Side-chain replacements in a minibinder against a bacterial NadR/Ttd14 AAA domain-containing protein

The target sequence: MENLNFYILTGGPGSGKSTVLNLLFSMGYPVVPEVGRKIIQEQVSIKGNALPWGDTCRYAELMLLQSVLDFGKFASLNIPRFFDRGIPDTLGYCRFARIPVRKKLESAVRNYRYNPVVFVFPPWETIYTRDSERKQSFQEARDTCRTIREVYEENGYRTVAVPFLPPEERAVWILNYLNLPSVCASRLY

The starting minibinder, 87 residues long: GDDDDEELYRYMLREIRKQTEKFEDPELREFAAAFLFFIAKEFGFKNEDEFEGMLEEIENLNVESFGRFLRFGDNPVDYDDYERYKR

This is the structural model for those sequences.
Amino acid sequence: MENLNFYILTGGPGSGKSTVLNLLFSMGYPVVPEVGRKIIQEQVSIKGNALPWGDTCRYAELMLLQSVLDFGKFASLNIPRFFDRGIPDTLGYCRFARIPVRKKLESAVRNYRYNPVVFVFPPWETIYTRDSERKQSFQEARDTCRTIREVYEENGYRTVAVPFLPPEERAVWILNYLNLPSVCASRLY
Amino acid sequence: GDDDDEELYRYMLREIRKQTEKFEDPELREFAAAFLFFIAKEFGFKNEDEFEGMLEEIENLNVESFGRFLRFGDNPVDYDDYERYKR
Repeated sequence: MENLNFYILTGGPGSGKSTVLNLLFSMGYPVVPEVGRKIIQEQVSIKGNALPWGDTCRYAELMLLQSVLDFGKFASLNIPRFFDRGIPDTLGYCRFARIPVRKKLESAVRNYRYNPVVFVFPPWETIYTRDSERKQSFQEARDTCRTIREVYEENGYRTVAVPFLPPEERAVWILNYLNLPSVCASRLY
Repeated sequence: GDDDDEELYRYMLREIRKQTEKFEDPELREFAAAFLFFIAKEFGFKNEDEFEGMLEEIENLNVESFGRFLRFGDNPVDYDDYERYKR
């Protein structure tokens, strides 16, 4: 199953990805939120243990299940849609957290295909220093971003680093890269 | 929240911080506590008894696994709100 109108935005912490996704939404593009927090909220409410501090294998399985459901929900729609991470990010999480990668996850990465162009938000040192001045914390953010890029490229995607620009310019840059309308920014200037 | 929620939030944060002392890295310790507190507030627990279920799960927290989750995710937390109830 493939939808070329599904565009993934990914990256590690301190990257400004959420701000840009909010701007794309305000410009009229639908956004699919990341699945991890929603699963945590659901599990706590039902006293389940499929949590990143509990049964991490089961947590990863629920991330995959919800991501596949979200893919299927919009699969027949032919409009540009931005994903706050995708199924390959669950594979990246498992690799980074040393959770065993199951065959279902590997199969899903192969079988549920987004647009081949994946936008990666590298960590930005000035954004990242919100609560830390330490070089080690920034280096860990860079290592996370590298792991994400490797996972996507190993699975047939082409990663494109979003340049260090003000948030509105980053949103317009992505849209121009995709040859999609730049509604607010082009009209103002 | 209002004044009625303040005592509950201070209780929740104190109990969460006891559990996150397992983290050796002080920066990660504070981030873990702030993240768990943010999640607990989002559930809207009405009293200490409702929070106890979450606390019991946190007591068995795997430091390495949860630390990797925190570093991988784009996890927003309100540090101003956290600091308000930390004291």

The site was a largely helical surface of the target. I40, Q41 and V44 lay along one helix, P52 and W53 on a loop, and G92, Y93, F96, T144 and I148 formed a mostly nonpolar patch. Charged residues included K17, R37, R98 and E140. The starting binder met this surface chiefly through helices 2 and 4.

All structures and outcomes here were computed, and none was measured experimentally. Each variant was made from, and compared with, the best design so far, called the current lead.

1. Assuming the binder acquired F to W at position 66, the complex was predicted to be far less stable. Binder F66, in helix 4, had rested against target P52 and W53. The variant gave no reliable bound arrangement, so I can only infer that the larger indole fitted poorly against that loop.

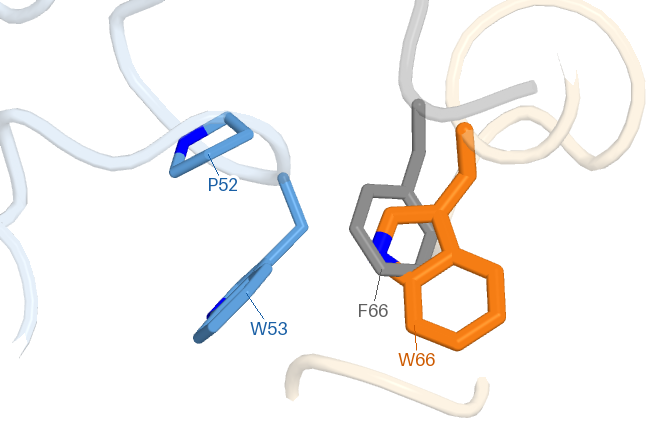
F to W at binder position 66, with the old side chain gray, the new one orange, and target P52 and W53 blue. In every panel, a dashed line is a polar contact in that particular model; a bond that most other predictions lack is treated as absent in the text.

2. The model suggested that F to M at position 43 left affinity far higher than before. In helix 2, the phenylalanine had contacted target Q41 and V44; methionine kept both and also reached S45. A flexible, unbranched side chain probably followed this helical face better than a rigid ring. The variant became the current lead.

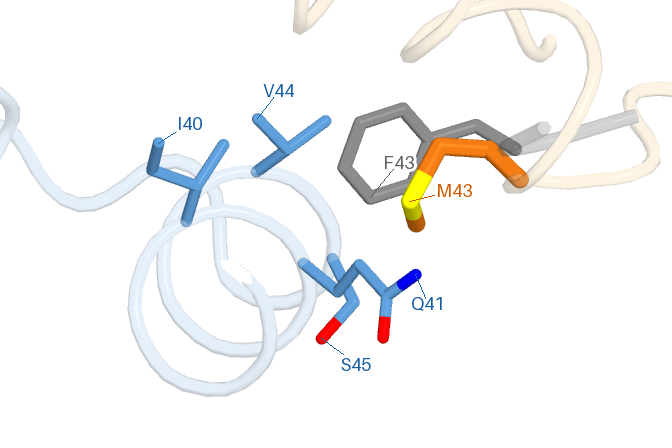
F to M at binder position 43, beside target I40, Q41, V44 and S45.

3. The replacement F to I at position 72 amounted to a downgrade in predicted binding. Binder F72, in helix 4, had lain against target R85, G92, Y93, F96, T144 and I148, with a backbone hydrogen bond to R85. Isoleucine retained only Y93 and F96, apparently too short to span the patch.

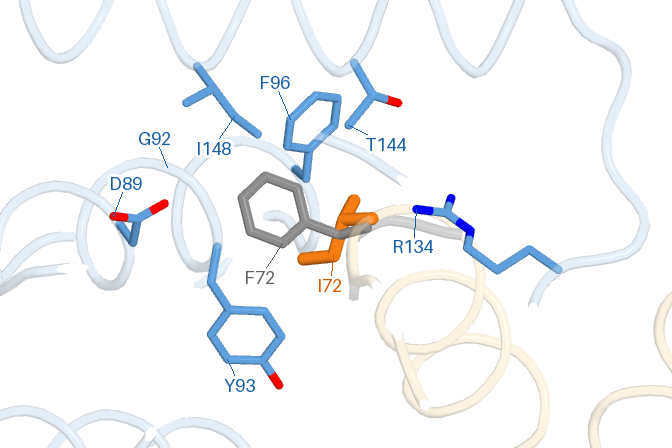
F to I at binder position 72, among target G92, Y93, F96, T144 and I148.

4. With F to M at position 69, the binder was expected to associate far less readily than the current lead. This helix 4 ring had sat among target I40, P52, Y59 and Y93, and the variant could not be placed with confidence. Proline and tyrosine both pack well against a flat aromatic face, which may be why the exchange that helped at position 43 hurt here.

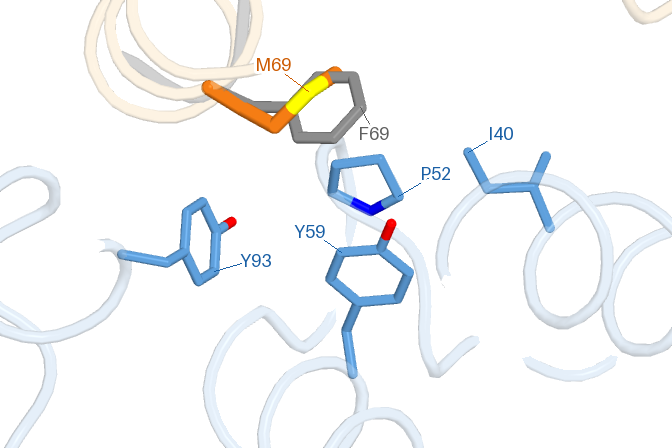
F to M at binder position 69, with target I40, P52, Y59 and Y93.

5. For N to L at position 62, the computed binding verdict was strongly unfavorable. Binder N62, in the loop before helix 4, had made a backbone-to-backbone hydrogen bond with target W53. No dependable docking emerged with leucine. Since leucine has the same backbone groups, the contact alone did not explain this; asparagine may have helped shape the loop.

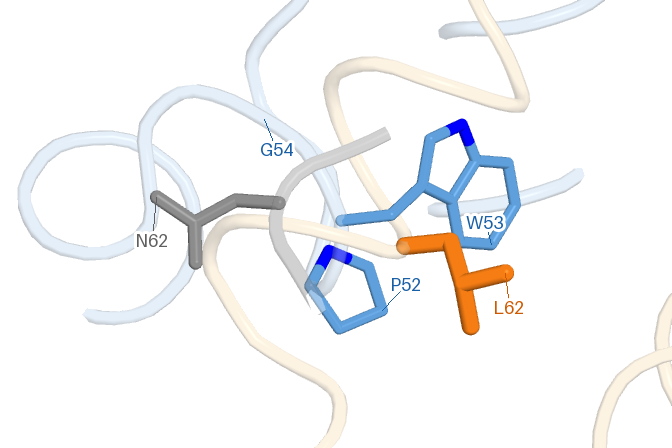
N to L at binder position 62, overlaid on the earlier design's pose near target P52, W53 and G54.

6. The modelled affinity conferred by F to M at position 72 trailed that of the current lead. Methionine reached target G92, Y93, F96 and T144, more than isoleucine had, but lost I148 and both interactions with R85. With two nonpolar substitutes falling short, the breadth of the ring seemed to matter as well as its hydrophobicity.

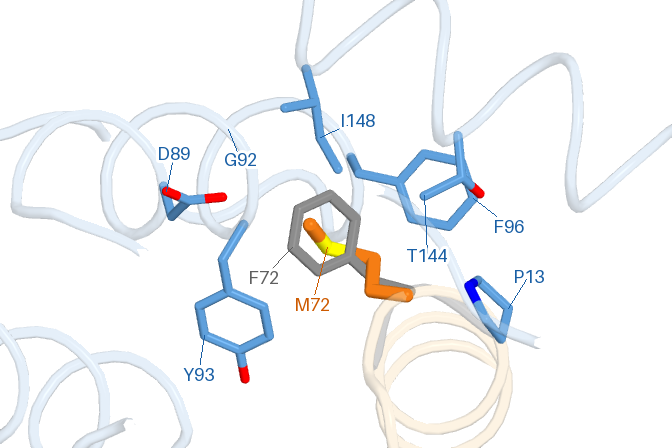
F to M at binder position 72, among target G92, Y93, F96, T144 and I148.

7. Once the binder acquired F to P at position 72, the predicted complex was far less stable. The ring's extensive contacts around target Y93 and F96 gave way to an uncertain placement of the binder. Proline is small and lacks an amide hydrogen, so it may have disturbed helix 4 besides vacating the patch.

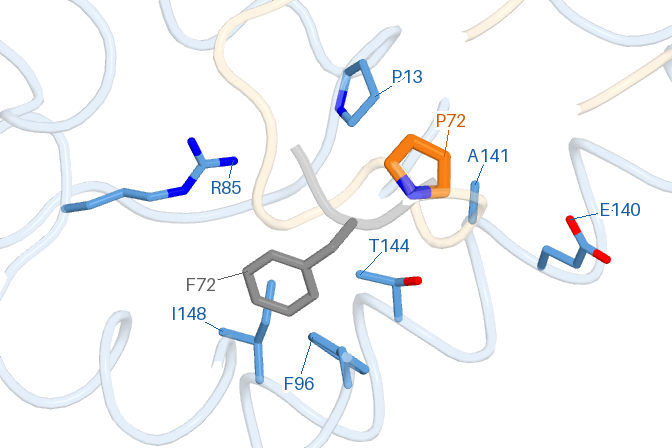
F to P at binder position 72, near target R85, F96, T144 and I148.

8. The model indicated that S to I at position 65 left affinity far lower. In the current lead, this helix 4 serine only grazed target P52 and T56, as did isoleucine. Binder R68 lost its packing against target R98, but that hardly accounted for so large a drop. A bulky, beta-branched residue may have been awkward near the start of the helix.

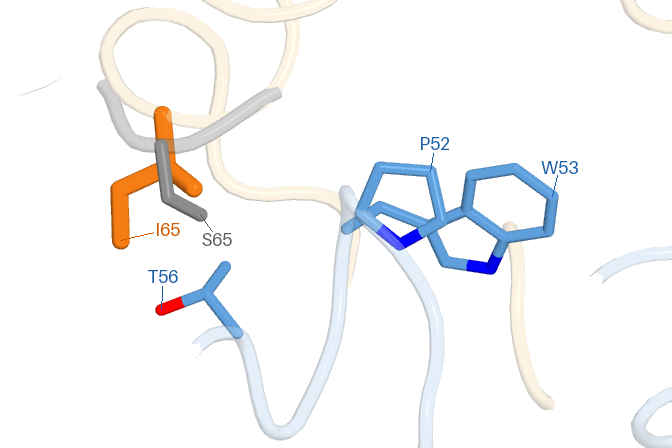
S to I at binder position 65, beside target P52, W53 and T56.

9. The replacement F to V at position 66 was a large downgrade to computed binding. Valine still met target W53 but no longer reached P52, and a new backbone hydrogen bond from binder R71 to target Q136 did not compensate. Together with the tryptophan result, this suggested a space closely matched to phenylalanine.

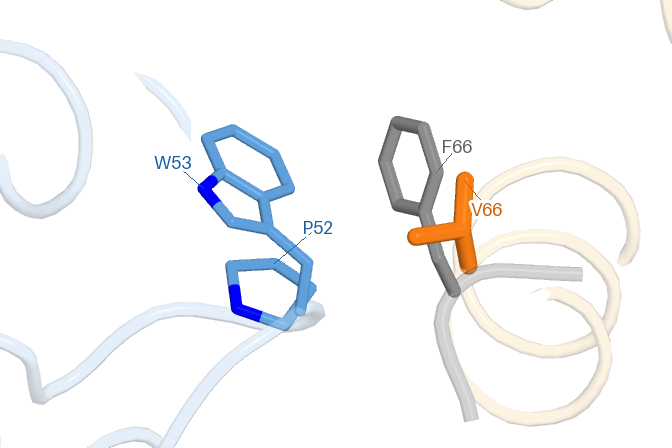
F to V at binder position 66, with target P52 and W53.

10. Carrying F to Q at position 38, the binder was predicted to associate more readily than the current lead. Both side chains, in helix 2, made only marginal contact with target R37. Elsewhere, binder E56 gained a salt bridge to target K47, and binder E57 settled against V44 and K47. Binder F66 and P76 lost their packing with target P52 and R37 respectively, and binder F72 lost its backbone hydrogen bond to R85. I read the gain as indirect, perhaps a shift that engaged helix 3 more fully. Q38 was carried forward alongside M43.

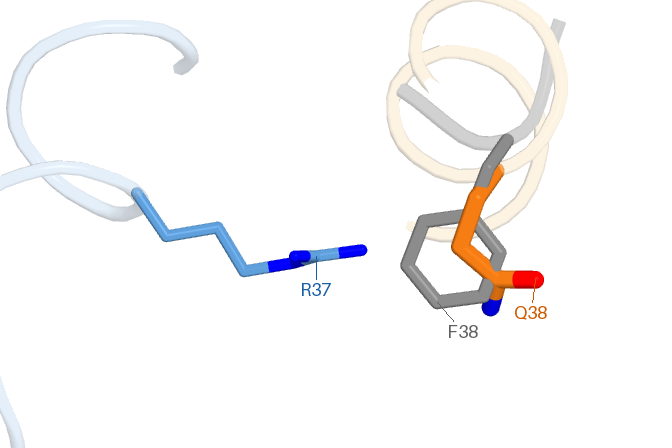
F to Q at binder position 38, beside target R37.

11. For F to Y at position 69, the predicted binding verdict was about neutral. Tyrosine kept the contacts with target I40, P52, Y59 and Y93, consistent with a need for an aromatic ring. Backbone hydrogen bonds appeared from binder L70 and G73 to target K135, and from binder F72 to R85. Against that, binder R71 lost its salt bridge to E140 and backbone bond to T144, and binder D74 lost a hydrogen bond to S18. The current lead kept F69.

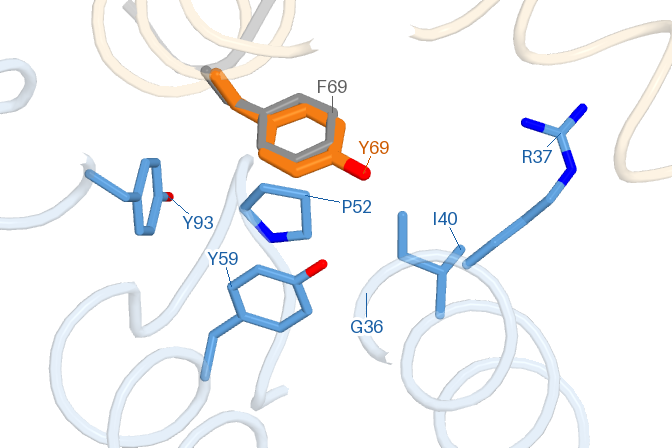
F to Y at binder position 69, among target I40, P52, Y59 and Y93.

12. The computed affinity conferred by F to R at position 31 together with E to L at position 57 exceeded that of the current lead. In helix 2, F31 had made no consistent target contact, and arginine just brushed P13. In helix 3, leucine kept glutamate's contacts with target V44 and K47 and its backbone hydrogen bond to W53, and added nonpolar L51. Binder R68 gained a hydrogen bond to the target F96 backbone, and binder P76 a backbone bond to R37. Neither replacement could be credited alone, and both entered the current lead.

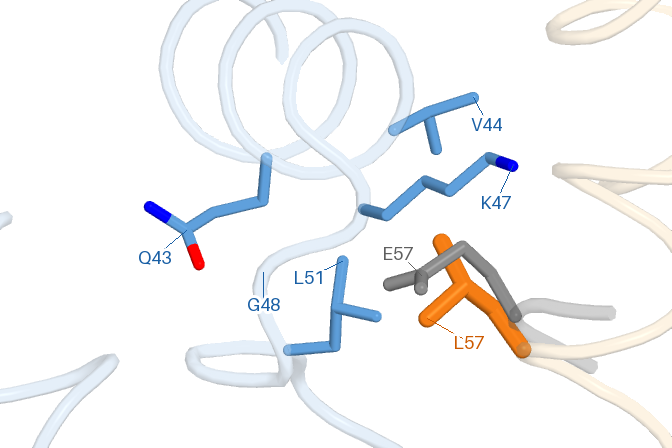
E to L at binder position 57, near target V44, K47 and L51.

13. Assuming the binder took on E to D at position 27, the complex was expected to be about as stable as before. The helix 2 glutamate had hydrogen-bonded to target S137, which the shorter aspartate scarcely reached. That bond apparently contributed little, and E27 stayed.

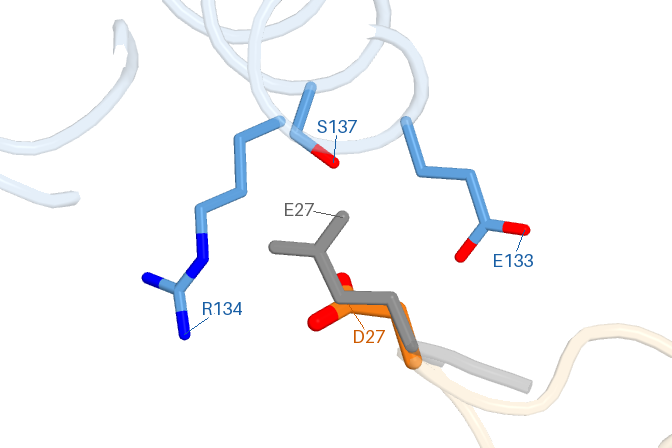
E to D at binder position 27, beside target E133, R134 and S137.

14. The model suggested that L to S at position 57 left affinity roughly where it was. Serine gave up the packing with target V44, K47 and L51, but kept the backbone hydrogen bond to W53 and added another bond to that residue. Binder R71 gained packing with target E140, while binder I39 lost I40 and binder R68 lost its bond to the F96 backbone. Polar contact may have offset the lost packing, or the gain in variant 12 may have owed more to R31 or to removing glutamate. L57 was retained.

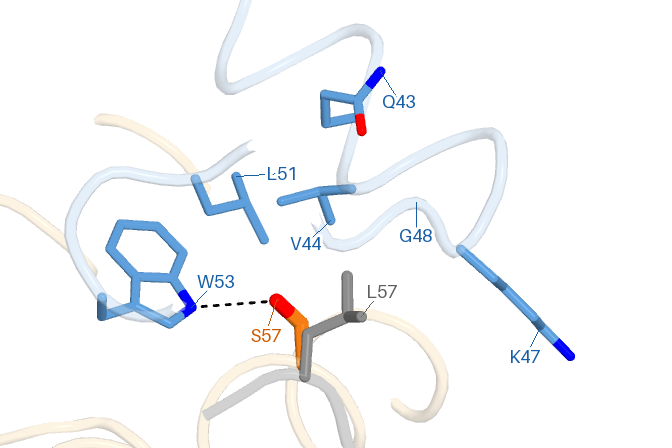
L to S at binder position 57, with target V44, K47, L51 and W53.

15. The replacement E to D at position 42 was essentially neutral for predicted binding. From helix 2, glutamate had formed a salt bridge with target R37 and a hydrogen bond with Q41; aspartate only skimmed both. Competition from water often makes such polar pairs worth little, which may have applied here. E42 remained.

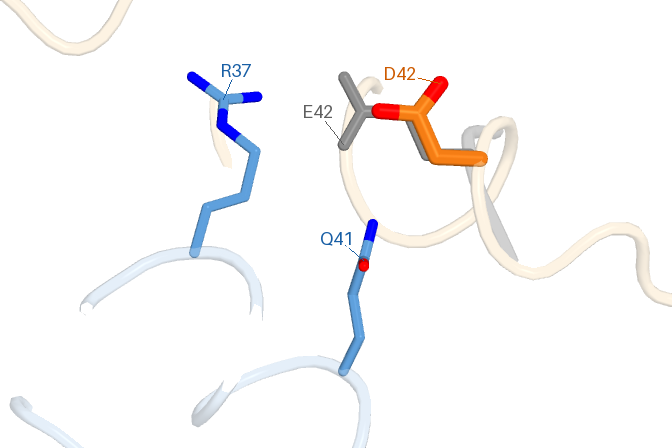
E to D at binder position 42, beside target R37 and Q41.

16. For N to D at position 62 combined with L to F at position 70, the modelled binding verdict was unfavorable. Aspartate preserved the loop's backbone bond with target W53. In helix 4, L70 had lacked a regular partner, and phenylalanine only glanced off target P13. Binder F66 and R71 gained packing with target P52 and E140 respectively, and binder R68 moved its hydrogen bond from the backbone of F96 to that of A97. These contacts did not explain the decline or single out either replacement, and neither was kept.

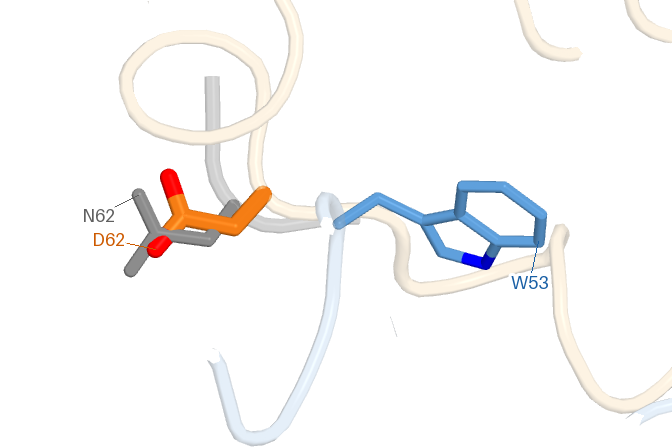
N to D at binder position 62, beside target W53.

The best design overall was variant 12, predicted to bind far better than the start, with a confidently modelled interface. It carried F to R at position 31, F to Q at position 38, F to M at position 43 and E to L at position 57.

Its sequence: GDDDDEELYRYMLREIRKQTEKFEDPELRERAAAFLFQIAKEMGFKNEDEFEGMLELIENLNVESFGRFLRFGDNPVDYDDYERYKR

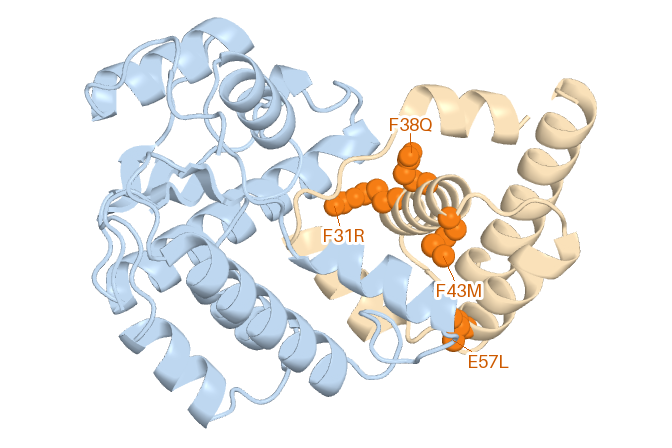
The whole final complex, with the target pale blue, the binder pale orange and the side chains that differ from the start as orange spheres.

Against this target, the predictions favored three aromatic residues on binder helix 4: phenylalanine at 66 against target W53, phenylalanine or tyrosine at 69 among I40, P52, Y59 and Y93, and phenylalanine at 72 across the patch around F96. On helix 2 they preferred flexible methionine at 43, against target Q41, V44 and S45, and polar glutamine at 38. Binder R31 and L57 were favored as a pair, although serine then served about as well at 57, and either acidic residue sufficed at 27 and 42. They favored keeping binder N62 and S65, and avoiding leucine at 62, isoleucine at 65, D62 combined with F70, tryptophan or valine at 66, and the loss of the ring at 69 or 72.